Researcher: The target is a DUF1707 domain-containing protein from Pseudonocardia.

Target sequence: MDAPERPDGSVAPRDLRVSHSDRAHISALLDRHHVDGRLDGAELAERLVLVTAAVTRADLNRVVADLPGAAEAVPVREVLELTNTAGELRRSGEWLVPPRVVVRSYFGNARLDMRRARFVTGDVVIESELTVGNLDIRLPPGATVDLTGARTQFGSVRDKLGATDRPGAPHVVVVGGTWFGNITVR

Starting minibinder: SLEELYKVLKKYGKRLGLSDEMIDDLFEIFKAIVERDEKKNNELVQEVVKKYGFKSPEELSDLLQEIAS

Co-folded model of the target and the binder:
């Protein structure tokens, strides 16, 4: 079954190219199932070859589709919405970042630590509508950010990543921001 | 909703010892924000800064961020 064509020309999550980290994660899952007795040594070796050859997320998911824990793999989403009336909105560790992240709050900081995050796509849009609070985004090495659409009424937009002349991986675009508070990317 | 916003503002404003009058004035600022009226928001912020003796809009922003924390 073909995925619908995306309006912005982006790649469907299942078609994203896998990273070295993605392969390592699946290899560890296969090892665990071997230890648990669900795979014998020959099956483990065969599936590790498929992991090495995998190009897309669909390829990797196919390798483990019949094993427990495949359904517990971080689900692929198009949009992550983080919404609160009051209180902190926080993501850190190895969370899955979809192509679009929406942050909305009246009172509270938003802290998106993406240094160890897994990215569905190389291009991420963060849409922020904070009324009072700071937006703090930490990016992994090699990432770039576009802050041309970021704004605050009473505060500063701070780019601590440094300028580059071409997009990194991931490339993050921030749109919107906060009315009272700072936007910091580092 | 604006009703939720007022309840949150009143709850947290009382925690910080803000008067009912100041809470209502802050609520007007947030109504301008919800309506996306940047010019009215600026005017209301300046009025609050003067009325309550803040040194600057930045000092008011610091108070609001304290409410948010």
């Amino acid at each position: 079954m073909d995925a619908p064509e995306r309006p912005d020309g982006s790649v469907a999550p299942r078609d994203l190219r896998v990273s070295h980290s993605d392969r390592a994660h699946i290899s560890a899952l296969l090892d665990r199932h071997h230890v648990d007795g669900r795979l014998d040594g020959a099956e483990l070796a065969e599936r590790l070859v498929l992991v090495t050859a995998a190009v897309t997320r669909a390829d990797l998911n196919r390798v483990v589709a019949d094993l427990p824990g495949a359904a517990e793999a971080v689900p692929v989403r198009e949009v992550l919405e983080l919404t609160n009336t009051a209180g902190e909105l926080r993501r850190s560790g190895e969370w899955l970042v979809p192509p679009r992240v929406v942050v909305r709050s009246y009172f509270g900081n938003a802290r998106l630590d993406m240094r160890r995050a897994r990215f569905v796509t190389g291009d991420v849009v963060i849409e922020s509508e904070l009324t009072v609070g700071n937006l703090d985004i930490r990016l992994p090495p090699g990432a770039t950010v576009d802050l041309t659409g970021a704004r605050t009424q009473f505060g500063s937009v701070r780019d601590k990543l440094g300028a580059t002349d071409r997009p990194g991986a991931p490339h993050v675009v921030v749109v919107g921001g906060t009315w009272f508070g700072n936007i910091t990317v580092r | 909703s604006l009703e939720e916003l007022y309840k949150v503002l009143k709850k947290y404003g009382k925690r910080l010892g803000l008067s009912d009058e100041m809470i209502d004035d802050l609520f007007e600022i947030f109504k301008a924000i919800v309506e996306r009226d940047e010019k009215k928001n600026n005017e209301l912020v300046q009025e609050v800064v003067k009325k309550y003796g803040f040194k600057s809009p930045e000092e008011l922003s610091d108070l609001l961020q304290e409410i948010a924390s």

Modeller: All structures and outcomes here are a model's predictions, plausible but unconfirmed by measurement.

Researcher: What does V45W, in the binder's helix 3, do?

Modeller: Predicted binding is reduced, so the starting design remains the template. Valine already rests against the target's F154 and F180, and tryptophan reaches only the same pair. The binder's S61 loses F180, and its Q65 moves from target V132 to F180, suggesting that the bulky ring disturbs the neighbouring helix.

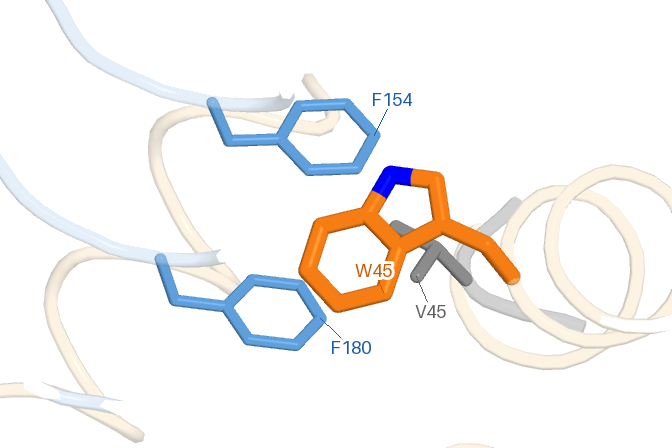
V45W beside target F154 and F180, with the old side chain gray, the new one orange and target residues blue. These views use one predicted model apiece and draw its polar contacts as dashes; the description keeps to bonds found in a majority of the models.

Researcher: And I33Y/A68F, in helices 2 and 4?

Modeller: Computed binding goes down. In the template, I33 lies against target T131, W179 and F180, and A68 against target F107 and V132. With both aromatics present, the binder cannot be placed reliably. Crowding is plausible, but this design cannot assign it to either edit.

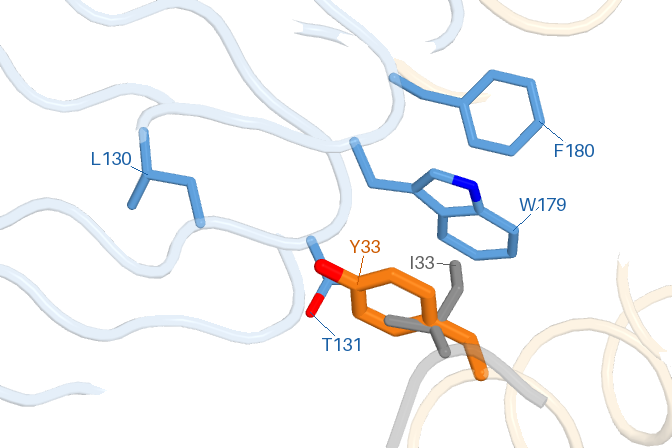
I33Y with target L130, T131, W179 and F180.

Researcher: How does F30L in helix 2 fare?

Modeller: Predicted binding is essentially unchanged, and the template stays. Phenylalanine spans target F107, T131 and V132, whereas the smaller leucine keeps only F107. A new hydrogen bond from binder S61 to the backbone of target F154 may offset the lost packing.

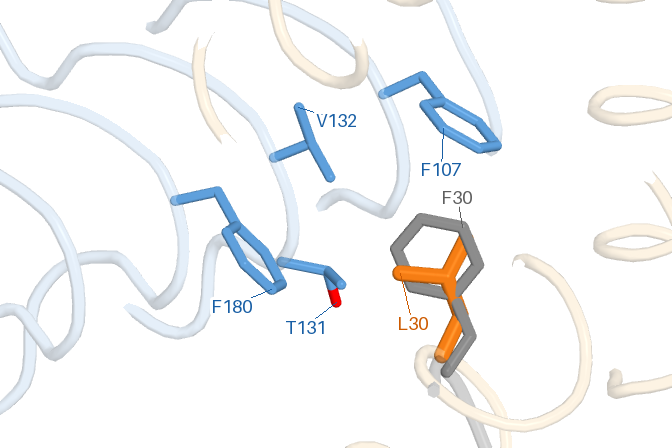
F30L with target F107, T131, V132 and F180.

Researcher: What about I33A, a turn along that helix?

Modeller: The modelled interface improves, making this design the template. Alanine gives up target T131 and F180 but still touches W179. Elsewhere, the backbone of binder S1 gains a hydrogen bond to target Y106, and binder S61 gains one to the backbone of target F154. Removing the branched side chain probably lets the binder settle differently against these loops.

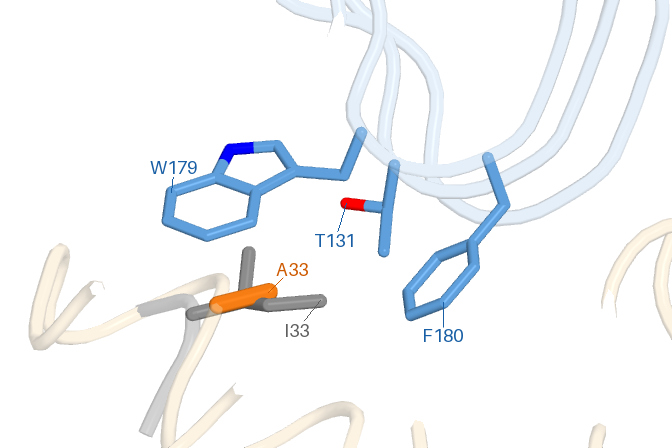
I33A with target T131, W179 and F180.

Researcher: What happens with Y12R/N42V, in helices 1 and 3?

Modeller: Predicted binding is reduced. The tyrosine leans on target A86, which arginine only grazes, and position 42 merely brushes target Q153 and F154 before and after. Binder I67 also loses target F107. The lost packing may outweigh new hydrogen bonds to target Q153 and W179, though the two edits' effects cannot be separated.

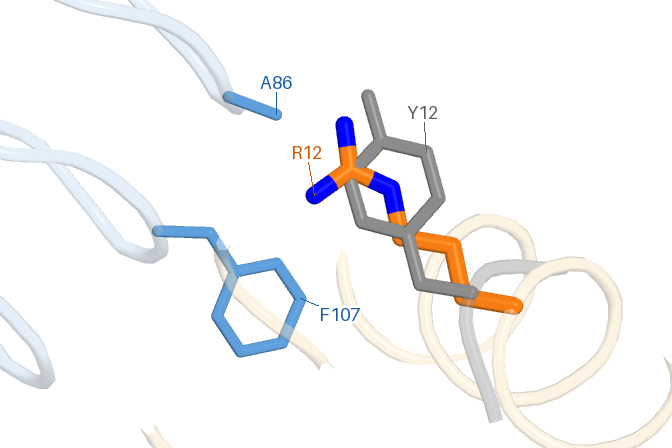
Y12R with target A86 and F107.

Researcher: And S1F, at the binder's N-terminus?

Modeller: The modelled interface deteriorates. Phenylalanine lies against target Y106, but the backbone hydrogen bond to that residue disappears, as do contacts from binder Y12 to target A86 and binder F30 to target F180. Accommodating the ring seems to shift the binder unfavorably.

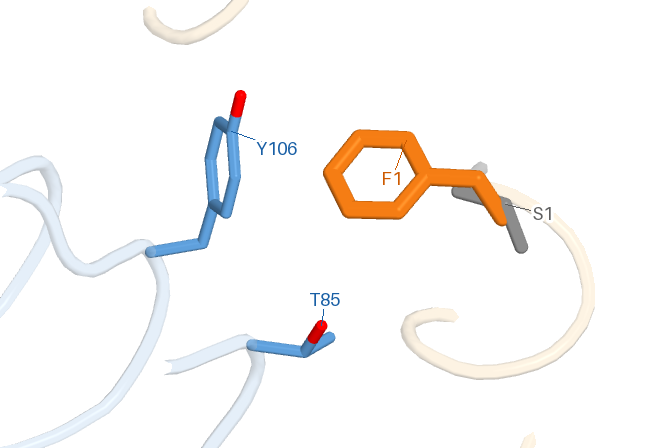
S1F with target T85 and Y106, the old binder laid onto the new pose.

Researcher: What does V45W do now that the template carries I33A?

Modeller: Computed binding drops sharply. Valine fits against target F154 and F180, while the tryptophan design has no dependable bound arrangement. Losses on two templates suggest that there is too little room for an indole ring here.

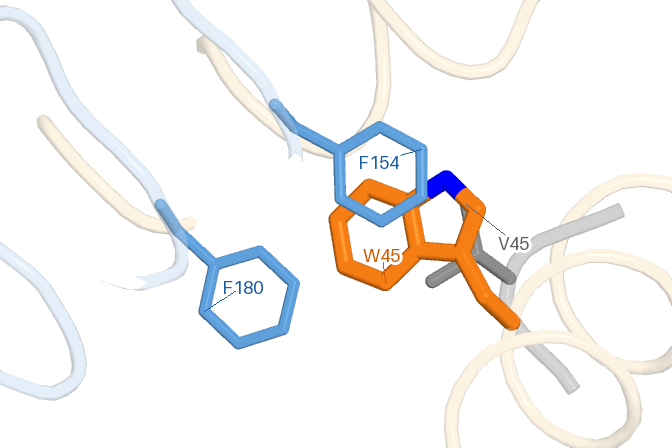
V45W with target F154 and F180.

Researcher: How about I29R in helix 2?

Modeller: Predicted binding is greatly reduced. Isoleucine gives target F180 a nonpolar partner, and with arginine the binder's placement becomes uncertain. A long, charged side chain is probably costly to bury in this hydrophobic patch.

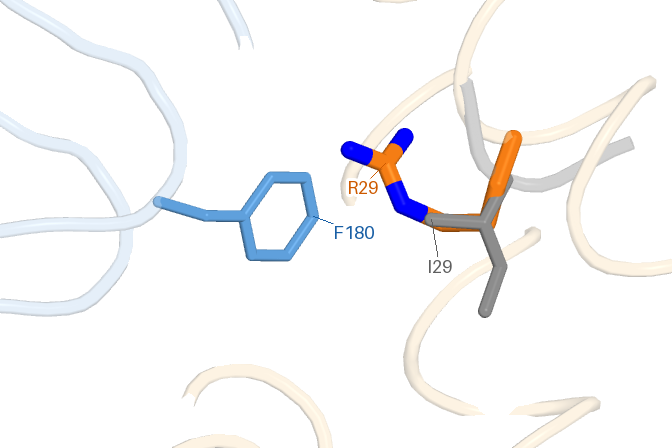
I29R with target F180.

Researcher: And A68K, near the end of helix 4?

Modeller: The modelled interface deteriorates badly. Alanine's methyl group tucks against target F107 and V132, whereas lysine yields no trustworthy complex. Its length, its charge or both may be incompatible with that nonpolar spot.

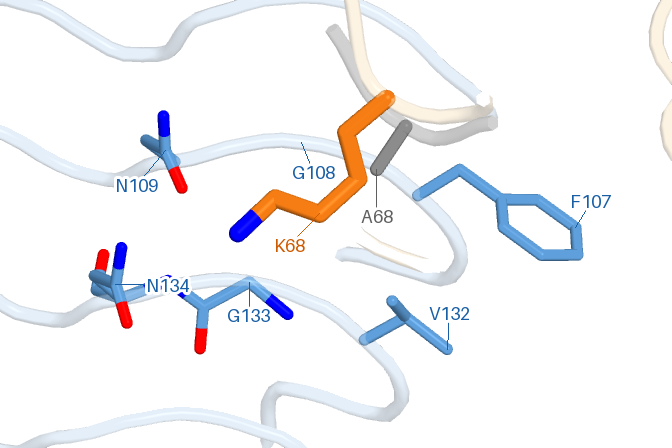
A68K laid onto the earlier design's pose, with target residues including F107, G108 and V132.

Researcher: What comes of L5M in helix 1?

Modeller: Computed binding goes up, and the edit joins the template. Methionine touches target Y106 and F107 just as leucine does, and binder L64 even loses target V132, so the contacts do not explain the gain. The flexible, sulfur-containing chain may simply conform better to the two rings.

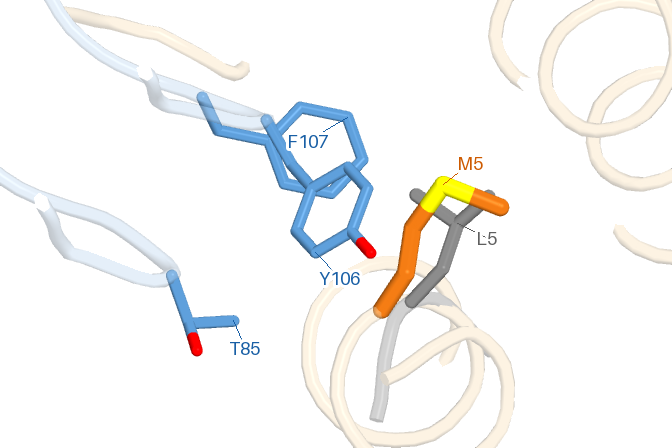
L5M with target T85, Y106 and F107.

Researcher: What about I29V/F30L, side by side in helix 2?

Modeller: Predicted binding is improved, and both edits are carried forward. Valine keeps target F180, while leucine keeps F107 and F180 but releases T131 and V132. Binder R36 now meets target W179, and binder E38 and N41 form hydrogen bonds to target Q153 and W179, respectively. Slimmer side chains may let these neighbours approach. F30L alone is neutral on the starting template, but that background differs, so the credit stays with the pair.

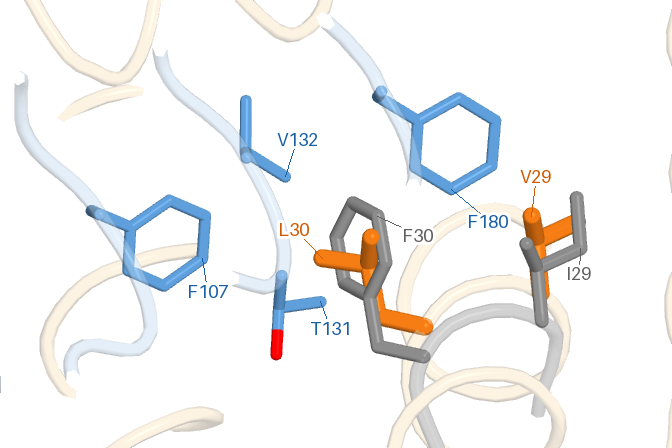
I29V/F30L with target F107, T131, V132 and F180.

Researcher: How does A33Y do on this template?

Modeller: Computed binding falls steeply. Tyrosine adds target T131 to alanine's contact with W179, but binder V29 and L30 both switch from target F180 to W179, and binder R36 loses its contact there. The large ring appears to push helix 2 out of position.

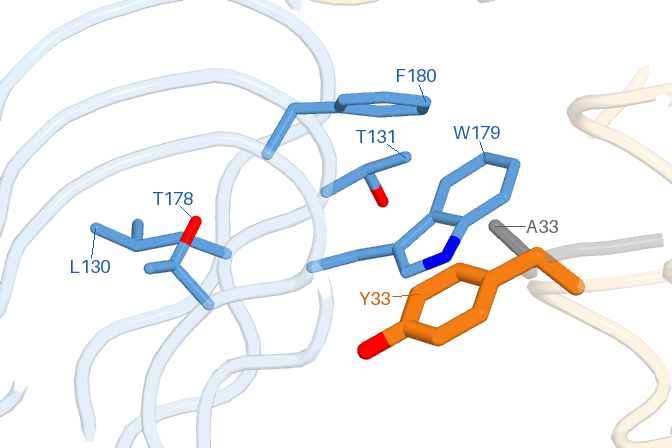
A33Y with target L130, T131, T178, W179 and F180.

Researcher: And A68G in helix 4?

Modeller: Predicted binding holds about level, and the template keeps alanine. Without the methyl group, position 68 leaves target V132 and only skims F107 and G108. Binder Q65 picks up target V132, which may compensate.

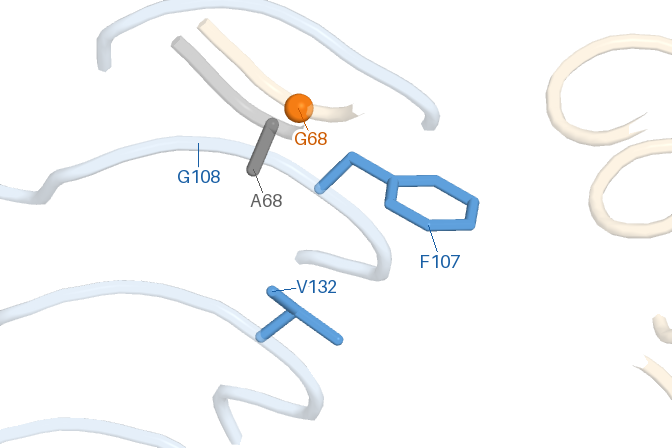
A68G with target F107, G108 and V132.

Researcher: What does A33F do in helix 2?

Modeller: The modelled interface deteriorates severely. Like tyrosine, phenylalanine reaches target T131 as well as W179, while binder R36 loses target W179 and binder E38 loses target Q153. Since this ring has no hydroxyl, bulk is the likely problem for both aromatics, consistent with alanine outperforming isoleucine.

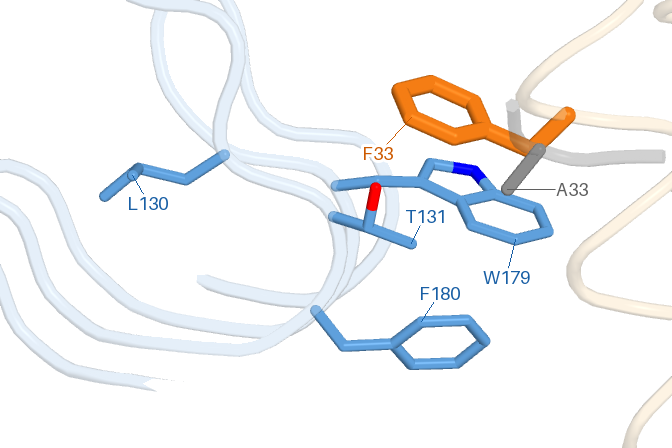
A33F with target L130, T131, W179 and F180.

Researcher: What about N42E in helix 3?

Modeller: Computed binding is about the same, so asparagine stays. Its hydrogen bond to target Q153 is lost, glutamate finds no lasting partner, and binder E38 also lets go of Q153. These polar contacts may therefore contribute little.

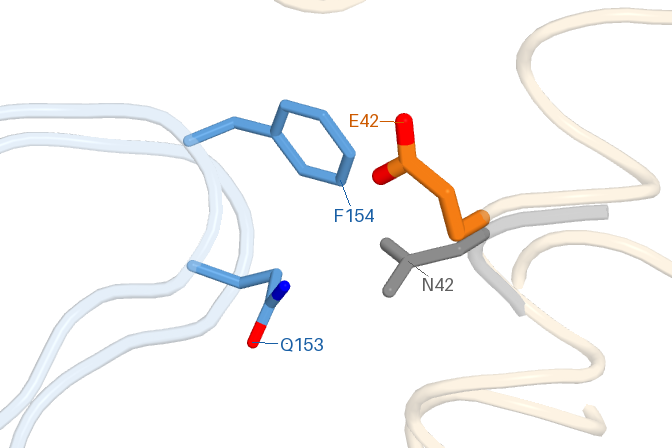
N42E with target Q153 and F154.

Researcher: And N41T/Q65V, in helices 3 and 4?

Modeller: This pair reduces predicted binding. Threonine still touches target W179 but lacks asparagine's hydrogen bond to it. Glutamine rests on target F180 and G181, which the shorter valine hardly reaches. New contacts elsewhere, including a hydrogen bond from the backbone of binder A33 to target W179, apparently fail to compensate. Either edit could be responsible.

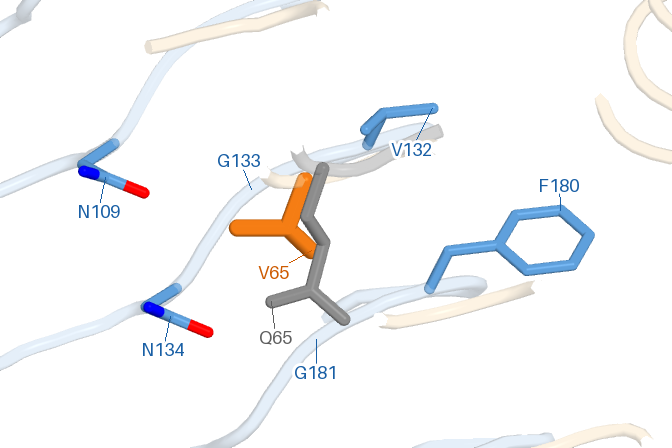
Q65V with target residues including V132, N134, F180 and G181.

Researcher: Which design ranks highest overall?

Modeller: The one carrying L5M/I29V/F30L/I33A. Its predicted binding is greatly improved over the start, and its interface is modelled with confidence.

Its sequence: SLEEMYKVLKKYGKRLGLSDEMIDDLFEVLKAAVERDEKKNNELVQEVVKKYGFKSPEELSDLLQEIAS

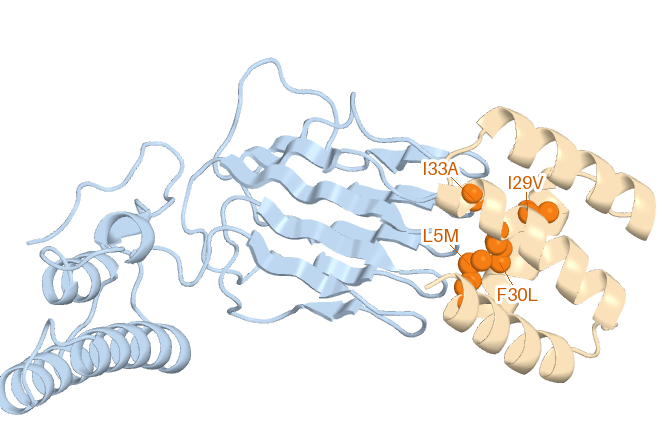
The whole final complex, with the target pale blue, the binder pale orange and the side chains of L5M/I29V/F30L/I33A as orange spheres.

Researcher: So what does this target want from a binder?

Modeller: The predictions favor modestly sized nonpolar side chains around the target's aromatic loop residues. On one side, binder M5 and V34 meet target Y106, while binder M5, V8, L9, L30, I67 and A68 surround target F107. On the other, binder V29, L30, V45 and L64 cover target F180, binder V45 and P57 meet target F154, and binder A33 sits against target W179.

The clearest preference is for a small residue at binder position 33. Methionine is favored over leucine at 5, valine and leucine work together at 29 and 30, valine suits 45, and either alanine or glycine serves at 68. Hydrogen bonds border this core, from binder S1, E4, N41 and S61 to target Y106, T85, W179 and F154, respectively, while those to target Q153 look dispensable.

The predictions argue against aromatics at binder position 33, tryptophan at 45, phenylalanine at 1, arginine at 29 and lysine at 68. They also favor keeping Y12, N41 and Q65, though that evidence comes only from paired edits. Against this surface, leaving room for the target's rings appears to matter more than adding rings to the binder.